Designing a minibinder against a pyridoxamine 5'-phosphate oxidase domain

This site poses a problem of mixed chemistry. Positively charged arginines and a lysine lie alongside methionines, prolines and exposed backbone, so a binder must cover nonpolar surface while supplying partners for the polar groups it buries. The target is a pyridoxamine 5'-phosphate oxidase N-terminal domain-containing protein, and the binder has 77 residues.

Target sequence: MTTTHNWASFENQEPEFAAIVRARFAQYPHHVLGTLRRDGSPRLTGLNVDIRGGELWLGMMPGSMKARDLQRDPRFALHTNPGAGEEMPDGDARISGRAIELLDPPELHRYAEETETPHPFHLFHADLTEVVHTGIDGDDLVVRTWTPAHGLHTFRRGNDDEPPREESPTTPTD

Starting binder: GRFTPADRLWFIQNELELDDPENEESITADTLRAVLRYIKLKSGDEDFEEDAREFFDYIKDYVDDPDDFEEILEEVL

Backbone model:
């Protein structure tokens, strides 16, 4: 049986990395969501997301095509807002996962009251399968990747032709 | 109002998905209700009716029954 991993599960495993990712999503209200059409081809749309109560929430208008995509095939990819063409010194983030629709009316009502979201709407929370942050550190490209199975791994590539190198995790000192 | 031209464009593209040629669905009364409630939150009471009517002019050709607008507007007011 496959265990699901919500935002809280990710954050508890990697609190500092989760804070970095949360900060990237907090920079802008609107982000890019990838879903799968009926024929399996990708769809890209914008949406607001919310990290609240240990969950990553995806809210959508009733009957939207992206909501129908997720109801059929729950796989998604989410990328932080690429910005207005300015260089983003703090990098960007992306999340892959499976969207789980919240259908319970009392829980939907509570969410709407807390967030001032007008009814009606679709609401999904995320089962996270991968979280990636890409940034620049000096002249280096730094890619941090988390999965539930493998935890957090960091790869660094210099500003040359050398291949990326995996950095060793921080080792506790005895 | 505070429901700006940029807000209208974002909403048309990303909330309603009207720029997607595969989107053949019309805007239902329930969706129109949600749209007007969102505009009220963004515009506030003073600007709501003007912003709602302006936005409706952009979307009315996509609405199931455009005659629903006035009834729903009064409901949200």
């Amino acid at each position: 049986m496959t265990t699901t991993h919500n935002w809280a599960s990710f954050e508890n495993q990697e609190p500092e990395f989760a804070a970095i990712v949360r900060a990237r999503f907090a920079q802008y209200p609107h982000h890019v969501l990838g879903t799968l059409r009926r024929d399996g081809s990708p769809r890209l749309t914008g949406l607001n997301v919310d990290i609240r109560g240990g969950e990553l929430w995806l809210g959508m208008m009733p009957g939207s095509m992206k909501a129908r995509d997720l109801q059929r095939d729950p796989r998604f990819a989410l990328h932080t807002n690429p910005g207005a063409g300015e260089e983003m010194p703090d990098g960007d983030a992306r999340i892959s996962g499976r969207a789980i629709e919240l259908l319970d009316p009392p829980e939907l009502h509570r969410y709407a009251e807390e967030t001032e979201t007008p009814h009606p709407f679709h609401l999904f929370h995320a089962d996270l399968t991968e979280v990636v942050h890409t940034g620049i550190d000096g002249d280096d490209l730094v890619v941090r990747t988390w999965t539930p199975a493998h935890g957090l791994h960091t790869f660094r590539r210099g500003n040359d032709d050398e291949p990326p190198r995996e950095e060793s995790p921080t080792t506790p000192t005895d | 109002g505070r429901f700006t031209p940029a807000d209208r464009l974002w909403f048309i593209q990303n909330e309603l998905e009207l720029d997607d040629p595969e989107n053949e669905e019309s805007i239902t009364a329930d969706t129109l209700r949600a749209v007007l409630r969102y505009i009220k939150l963004k515009s506030g009471d003073e600007d709501f009716e003007e912003d709602a009517r302006e936005f409706f002019d952009y979307i009315k050709d996509y609405v199931d029954d455009p005659d629903d607008f006035e009834e729903i507007l009064e409901e949200v007011l």

At the outset, the binder's first helix lies against the target's His30, Gly46, Leu47 and Met61. The following loop meets the target's Arg37, Arg43, Ser64, Met65, Lys66 and Arg68, and the second helix faces its Pro118 to Pro120 stretch. All structures and effects here come from computational prediction and assessment of the interface, with nothing measured. Each candidate is made from the best design so far, called the baseline, and compared with it. Mutations always refer to binder residues.

1. What does Asp30→Glu do in the second helix? It is predicted to be neutral. Both acids rest against the target's Pro120, which offers no charge to pair with, so the extra methylene apparently adds little. The baseline keeps Asp30.

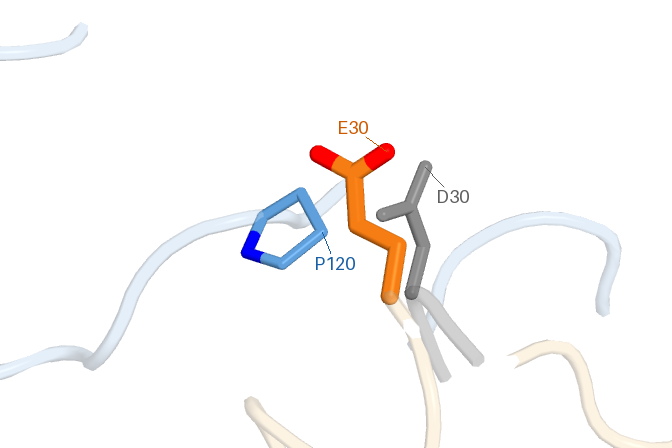
Asp30→Glu near the target's Pro120, with the old side chain in gray, the new one in orange and target residues in blue. The close-ups each come from a single predicted structure, whose polar contacts are dashed; the description keeps to bonds found in a majority of the models.

2. How does Leu41→Ile fare, farther along that helix? The prediction is again neutral. Either isomer puts hydrocarbon against the target's Pro118, suggesting that this contact is insensitive to where the side chain branches. Leu41 stays.

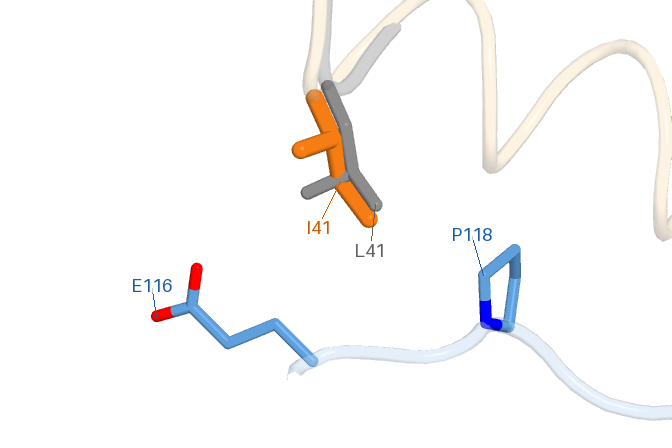
Leu41→Ile with the target's Glu116 and Pro118.

3. What follows from Val35→Ala, also in the second helix? No appreciable change is predicted. Valine only grazes the target's Met61 and alanine does the same, so trimming the side chain gives up little direct contact. The baseline is unchanged.

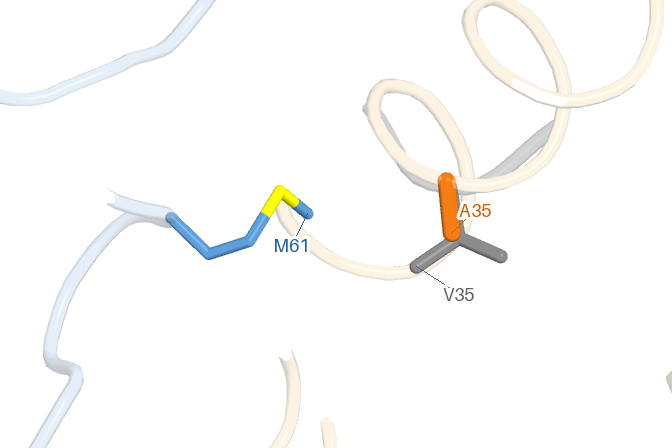
Val35→Ala beside the target's Met61.

4. What is the effect of Glu22→Asp/Ala34→Val? The pair is predicted to be beneficial. In the binder's loop, Glu22 forms a salt bridge with the target's Arg37, whereas the shorter Asp22 pairs with both Arg37 and Arg43. In the second helix, Ala34 merely brushes the target's Met61 and Pro118 to Pro120, while the bulkier valine settles against Met61. Better charge pairing and fuller nonpolar contact could each contribute, and this candidate cannot separate them. It becomes the baseline.

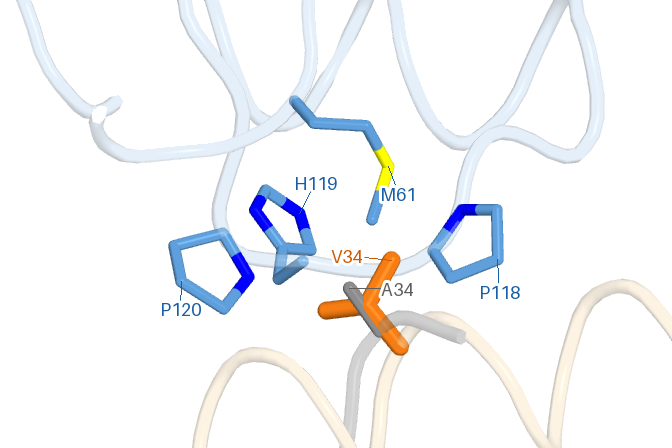
Ala34→Val among the target's Met61, Pro118, His119 and Pro120.

5. How does the design respond to Glu24→Thr/Tyr38→Lys? This combination is predicted to be beneficial. Loop position 24 has no lasting contact with the target in either form. In the second helix, Lys38 lies against the target's Met61 and Pro118 just as tyrosine does, presumably using its hydrocarbon stem. The contacts therefore leave the gain unexplained. Both mutations enter the baseline.

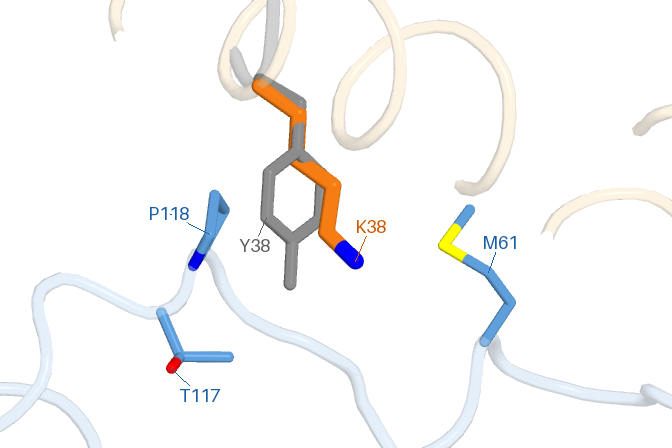
Tyr38→Lys with the target's Met61, Thr117 and Pro118.

6. What happens with Glu17→Asp/Lys38→Tyr? A deleterious effect is predicted. Glu17, in the binder's loop, rests on the target's Ser64 and Met65, hydrogen bonds to the backbone of Met65 and Lys66, and forms a salt bridge with Lys66. Aspartate retains only the interactions with Met65, probably for lack of reach. Tyr38 has the same partners as lysine. The lost loop contacts are a plausible cause, but the return to tyrosine may also matter. Neither mutation is kept.

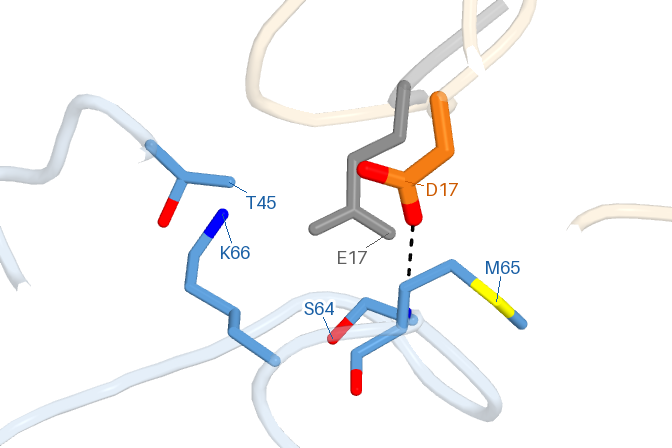
Glu17→Asp with the target's Thr45, Ser64, Met65 and Lys66.

7. And what of Glu17→Asp/Arg37→Glu? This candidate is predicted to be neutral. Asp17 again loses the target's Ser64 and Lys66, while the binder's position 37, in the second helix, stays against Pro118 despite its reversed charge. Either shortening residue 17 costs little by itself, or Glu37 compensates, perhaps by making the binder more negative toward a basic site. The baseline stands.

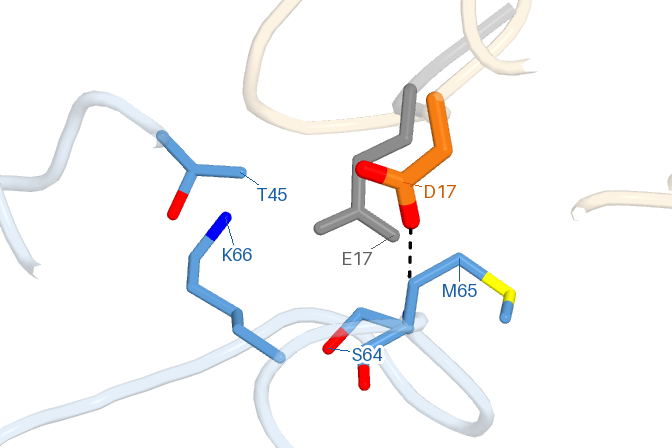
Glu17→Asp shown against the target's Thr45 and Ser64 to Lys66.

8. What does Trp10→Asn do in the first helix? It is predicted to be deleterious. The broad indole ring covers the target's His30 together with Gly46 and Leu47 on a strand, whereas small, polar asparagine reaches only His30. Glycine has no side chain and leaves room for a ring to lie close to the backbone, which probably suits tryptophan. Since this mutation comes alone, the loss can be assigned to it. Trp10 stays.

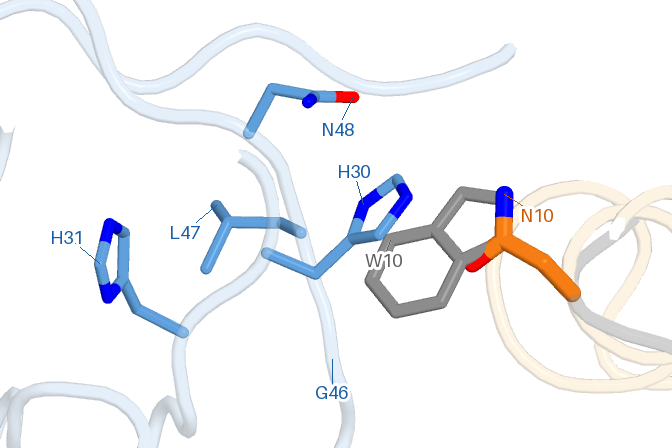
Trp10→Asn near the target's His30, Gly46 and Leu47.

9. How does Trp10→Arg/Glu25→Trp compare with the baseline? The prediction is strongly deleterious. Arginine, though long, also touches only the target's His30, suggesting that length cannot replace the ring. In the loop, Trp25 lies against the target's Ser64 and gives up glutamate's salt bridge with Arg68. The binder's Lys38 also comes away from Met61. The damage is spread across the interface and cannot be apportioned between the mutations, and both are dropped.

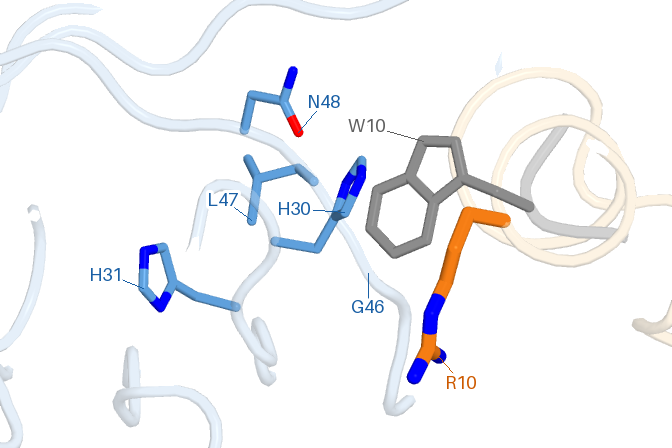
Trp10→Arg with the target's His30, His31, Gly46, Leu47 and Asn48.

10. What comes of Glu17→Asp/Val34→Ala? Together they are predicted to be deleterious. Asp17 once more holds only the target's Met65. Ala34 still meets Met61 and Pro120, as valine does here, though with less hydrocarbon to offer. The binder's Arg37 gains a hydrogen bond to the backbone of the target's His119, evidently too little to offset the changes. The baseline retains Glu17 and Val34.

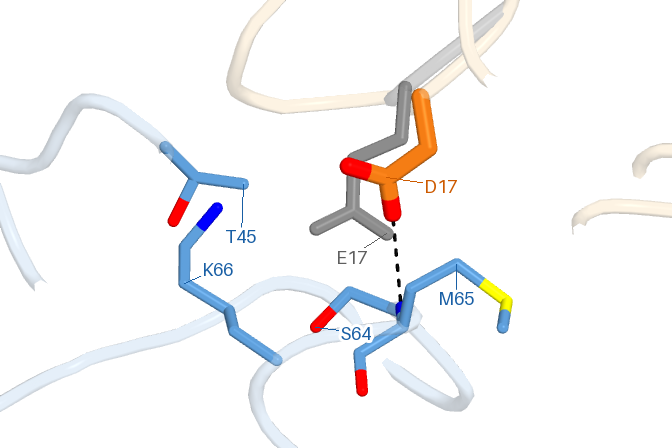
Glu17→Asp alongside the target's Ser64, Met65 and Lys66.

11. What is the result of Val34→Ala/Leu41→Phe, both in the second helix? The predicted effect is neutral. Ala34 now only skims the target's Met61 and Pro118 to Pro120. Leu41 is itself marginal in this baseline, brushing Glu116 and Pro118, and phenylalanine brushes just Glu116. Unless the ring compensates in a way the contacts do not show, valine at 34 is dispensable here, which hints that Asp22 matters in candidate 4. Nothing is carried forward.

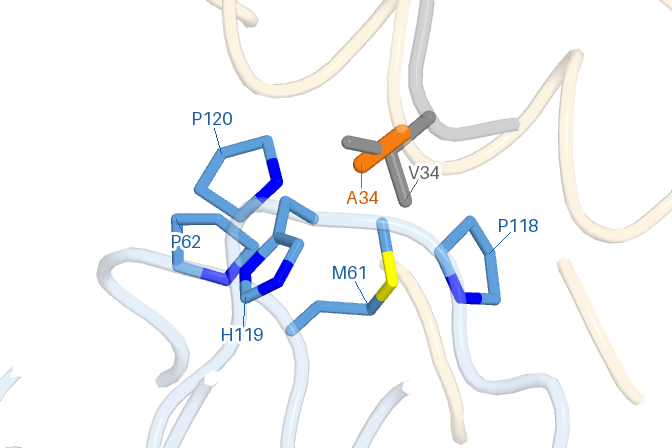
Val34→Ala with the target's Met61, Pro62 and Pro118 to Pro120.

12. How does Glu15→Phe/Lys38→Gln perform? It is predicted to be highly deleterious. In the first helix, phenylalanine contacts the target's Met61 just as glutamate does, so the ring finds no new partner while a negative charge is lost. Gln38 keeps Pro118 but loses Met61, which both lysine and tyrosine reach. Spanning those residues may call for a long side chain, although either mutation could account for the result. The baseline is retained.

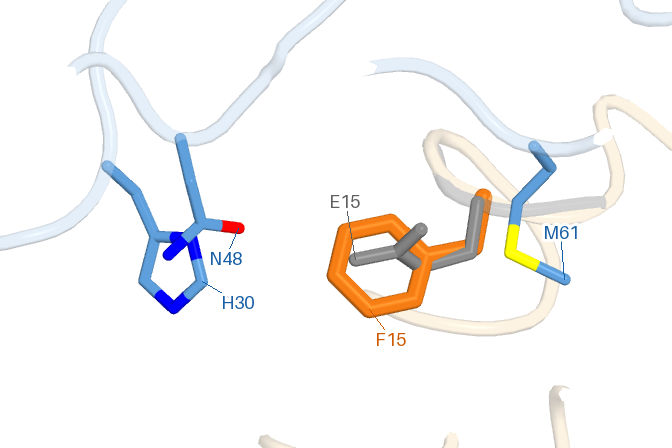
Glu15→Phe near the target's His30, Asn48 and Met61.

13. What about Phe48→Ser/Glu74→Ala, in the third and fourth helices? These mutations are predicted to be neutral. Neither position has a persistent contact with the target before or after, which probably explains the indifference. A result at the interface says little about whether removing a phenylalanine harms the binder's own stability. Neither is adopted.

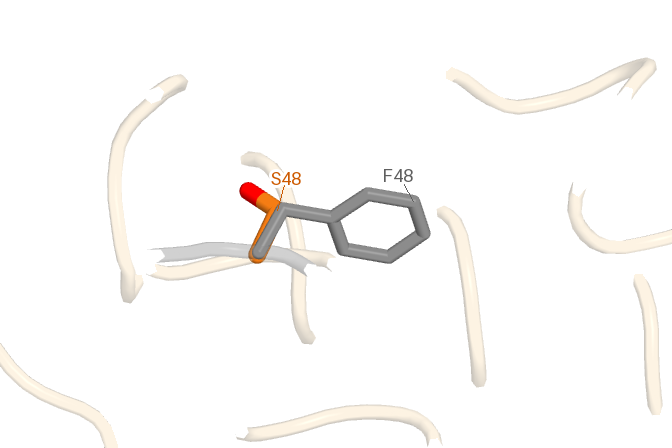
Phe48→Ser, with no target residue near enough to be drawn.

14. What does Leu16→Val/Glu25→Ser bring? A large deleterious effect is predicted. Leu16, at the end of the first helix, grazes the target's Met61, and valine loses even that. Ser25 hydrogen bonds to the target's Arg68 but cannot supply glutamate's countercharge. Candidate 9 also loses this salt bridge, so an acid here seems valuable, although neither candidate isolates it. Valine, a poorer helix former than leucine, may add to the cost. Both mutations are discarded.

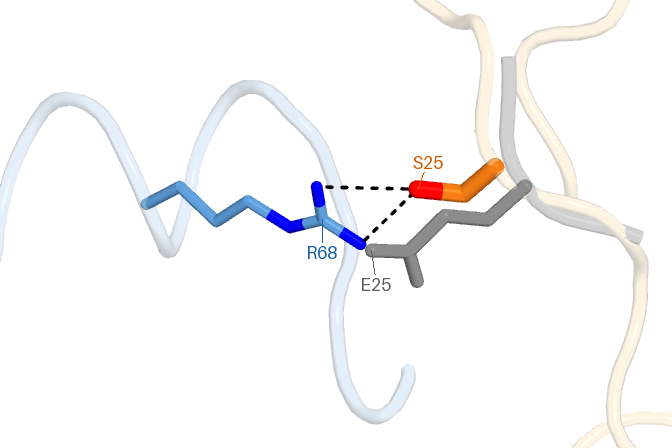
Glu25→Ser facing the target's Arg68.

15. What does Val35→Ala do on the present baseline? This time it is predicted to be beneficial. Position 35 still only grazes the target's Met61, but the binder's Phe11 now rests against that methionine, regaining a contact present in the starting design. The smaller residue may let the first helix settle more favorably. The contrast with candidate 3 suggests that the effect depends on the mutations adopted in between. Ala35 joins the baseline.

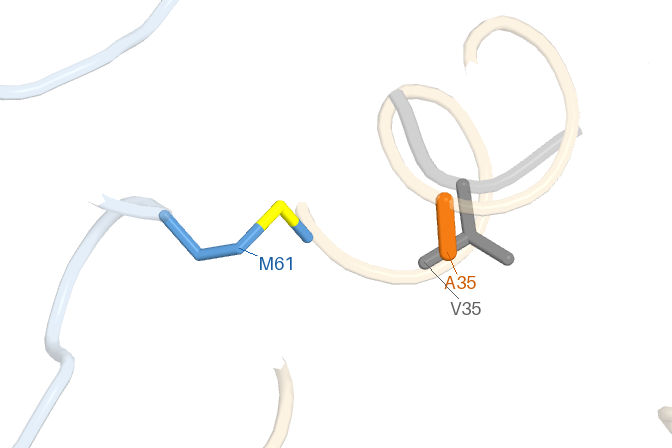
Val35→Ala next to the target's Met61.

16. How does Leu16→Met/Glu17→Leu turn out? The pair is predicted to be strongly deleterious. Met16, like leucine, just brushes the target's Met61. Leu17 lies against the target's Thr45, Ser64, Met65 and Lys66, and the binder's Val34 picks up Pro62, but Glu17's backbone hydrogen bonds and salt bridge disappear. Covering polar groups without a partner is a likely cost, one that aspartate partly avoids by keeping its bond to Met65. A contribution from Met16 cannot be excluded. The baseline stays as it is.

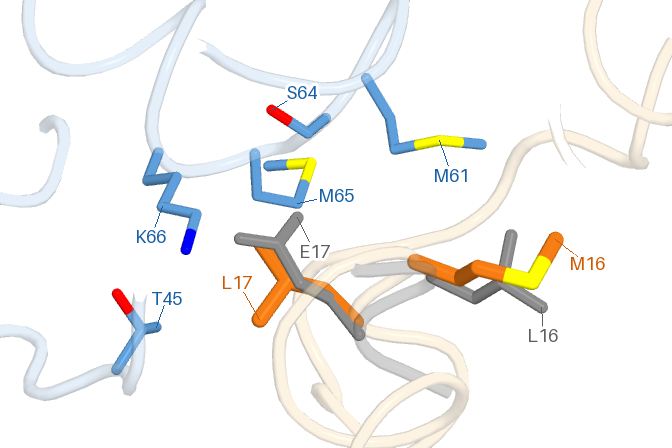
Leu16→Met/Glu17→Leu with the target's Thr45, Met61, Ser64, Met65 and Lys66.

The best design overall is candidate 15, carrying Glu22→Asp/Glu24→Thr/Ala34→Val/Val35→Ala/Tyr38→Lys. It is predicted to be far better than the starting binder, and its interface is modelled with confidence.

Final binder: GRFTPADRLWFIQNELELDDPDNTESITADTLRVALRKIKLKSGDEDFEEDAREFFDYIKDYVDDPDDFEEILEEVL

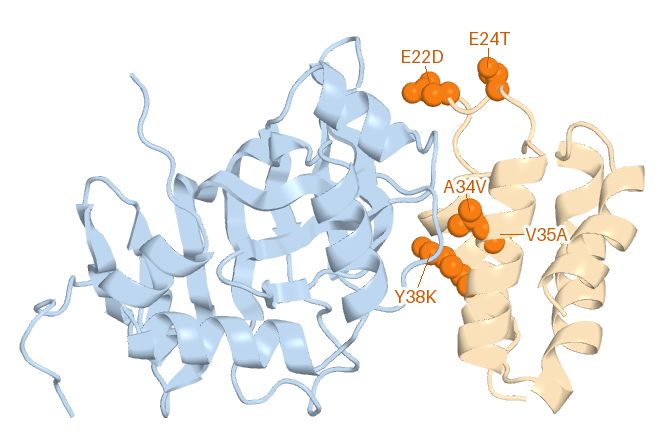
The whole final complex, with the target in pale blue, the binder in pale orange and the side chains that differ from the start as orange spheres.

The predictions favor a binder that presents nonpolar surface from its helices and acids from the loop between them. The clearest preference is for a broad aromatic side chain, tryptophan, at binder position 10, over the target's His30, Gly46 and Leu47. Nearby, the binder's Asn14 hydrogen bonds to the target's Gly46 and Lys66, though no candidate varies it. In the loop, the favored arrangement has Glu17 at the target's Lys66 and adjoining backbone, Asp20 at Arg43, Asp22 between Arg37 and Arg43, and Glu25 at Arg68.

Around the target's Met61, the favored binder places Phe11, Glu15 and Val34, a long Lys38 that also reaches Pro118, and a small alanine at 35. Binder positions 30, 37 and 41 appear more tolerant. The predictions argue against replacing Trp10 with a polar residue and, less certainly because those mutations come in pairs, against removing the acids at 15, 17 and 25 or shortening Lys38 to glutamine. Added nonpolar contact appears to be a poor exchange where the target presents charges and backbone groups that need polar partners.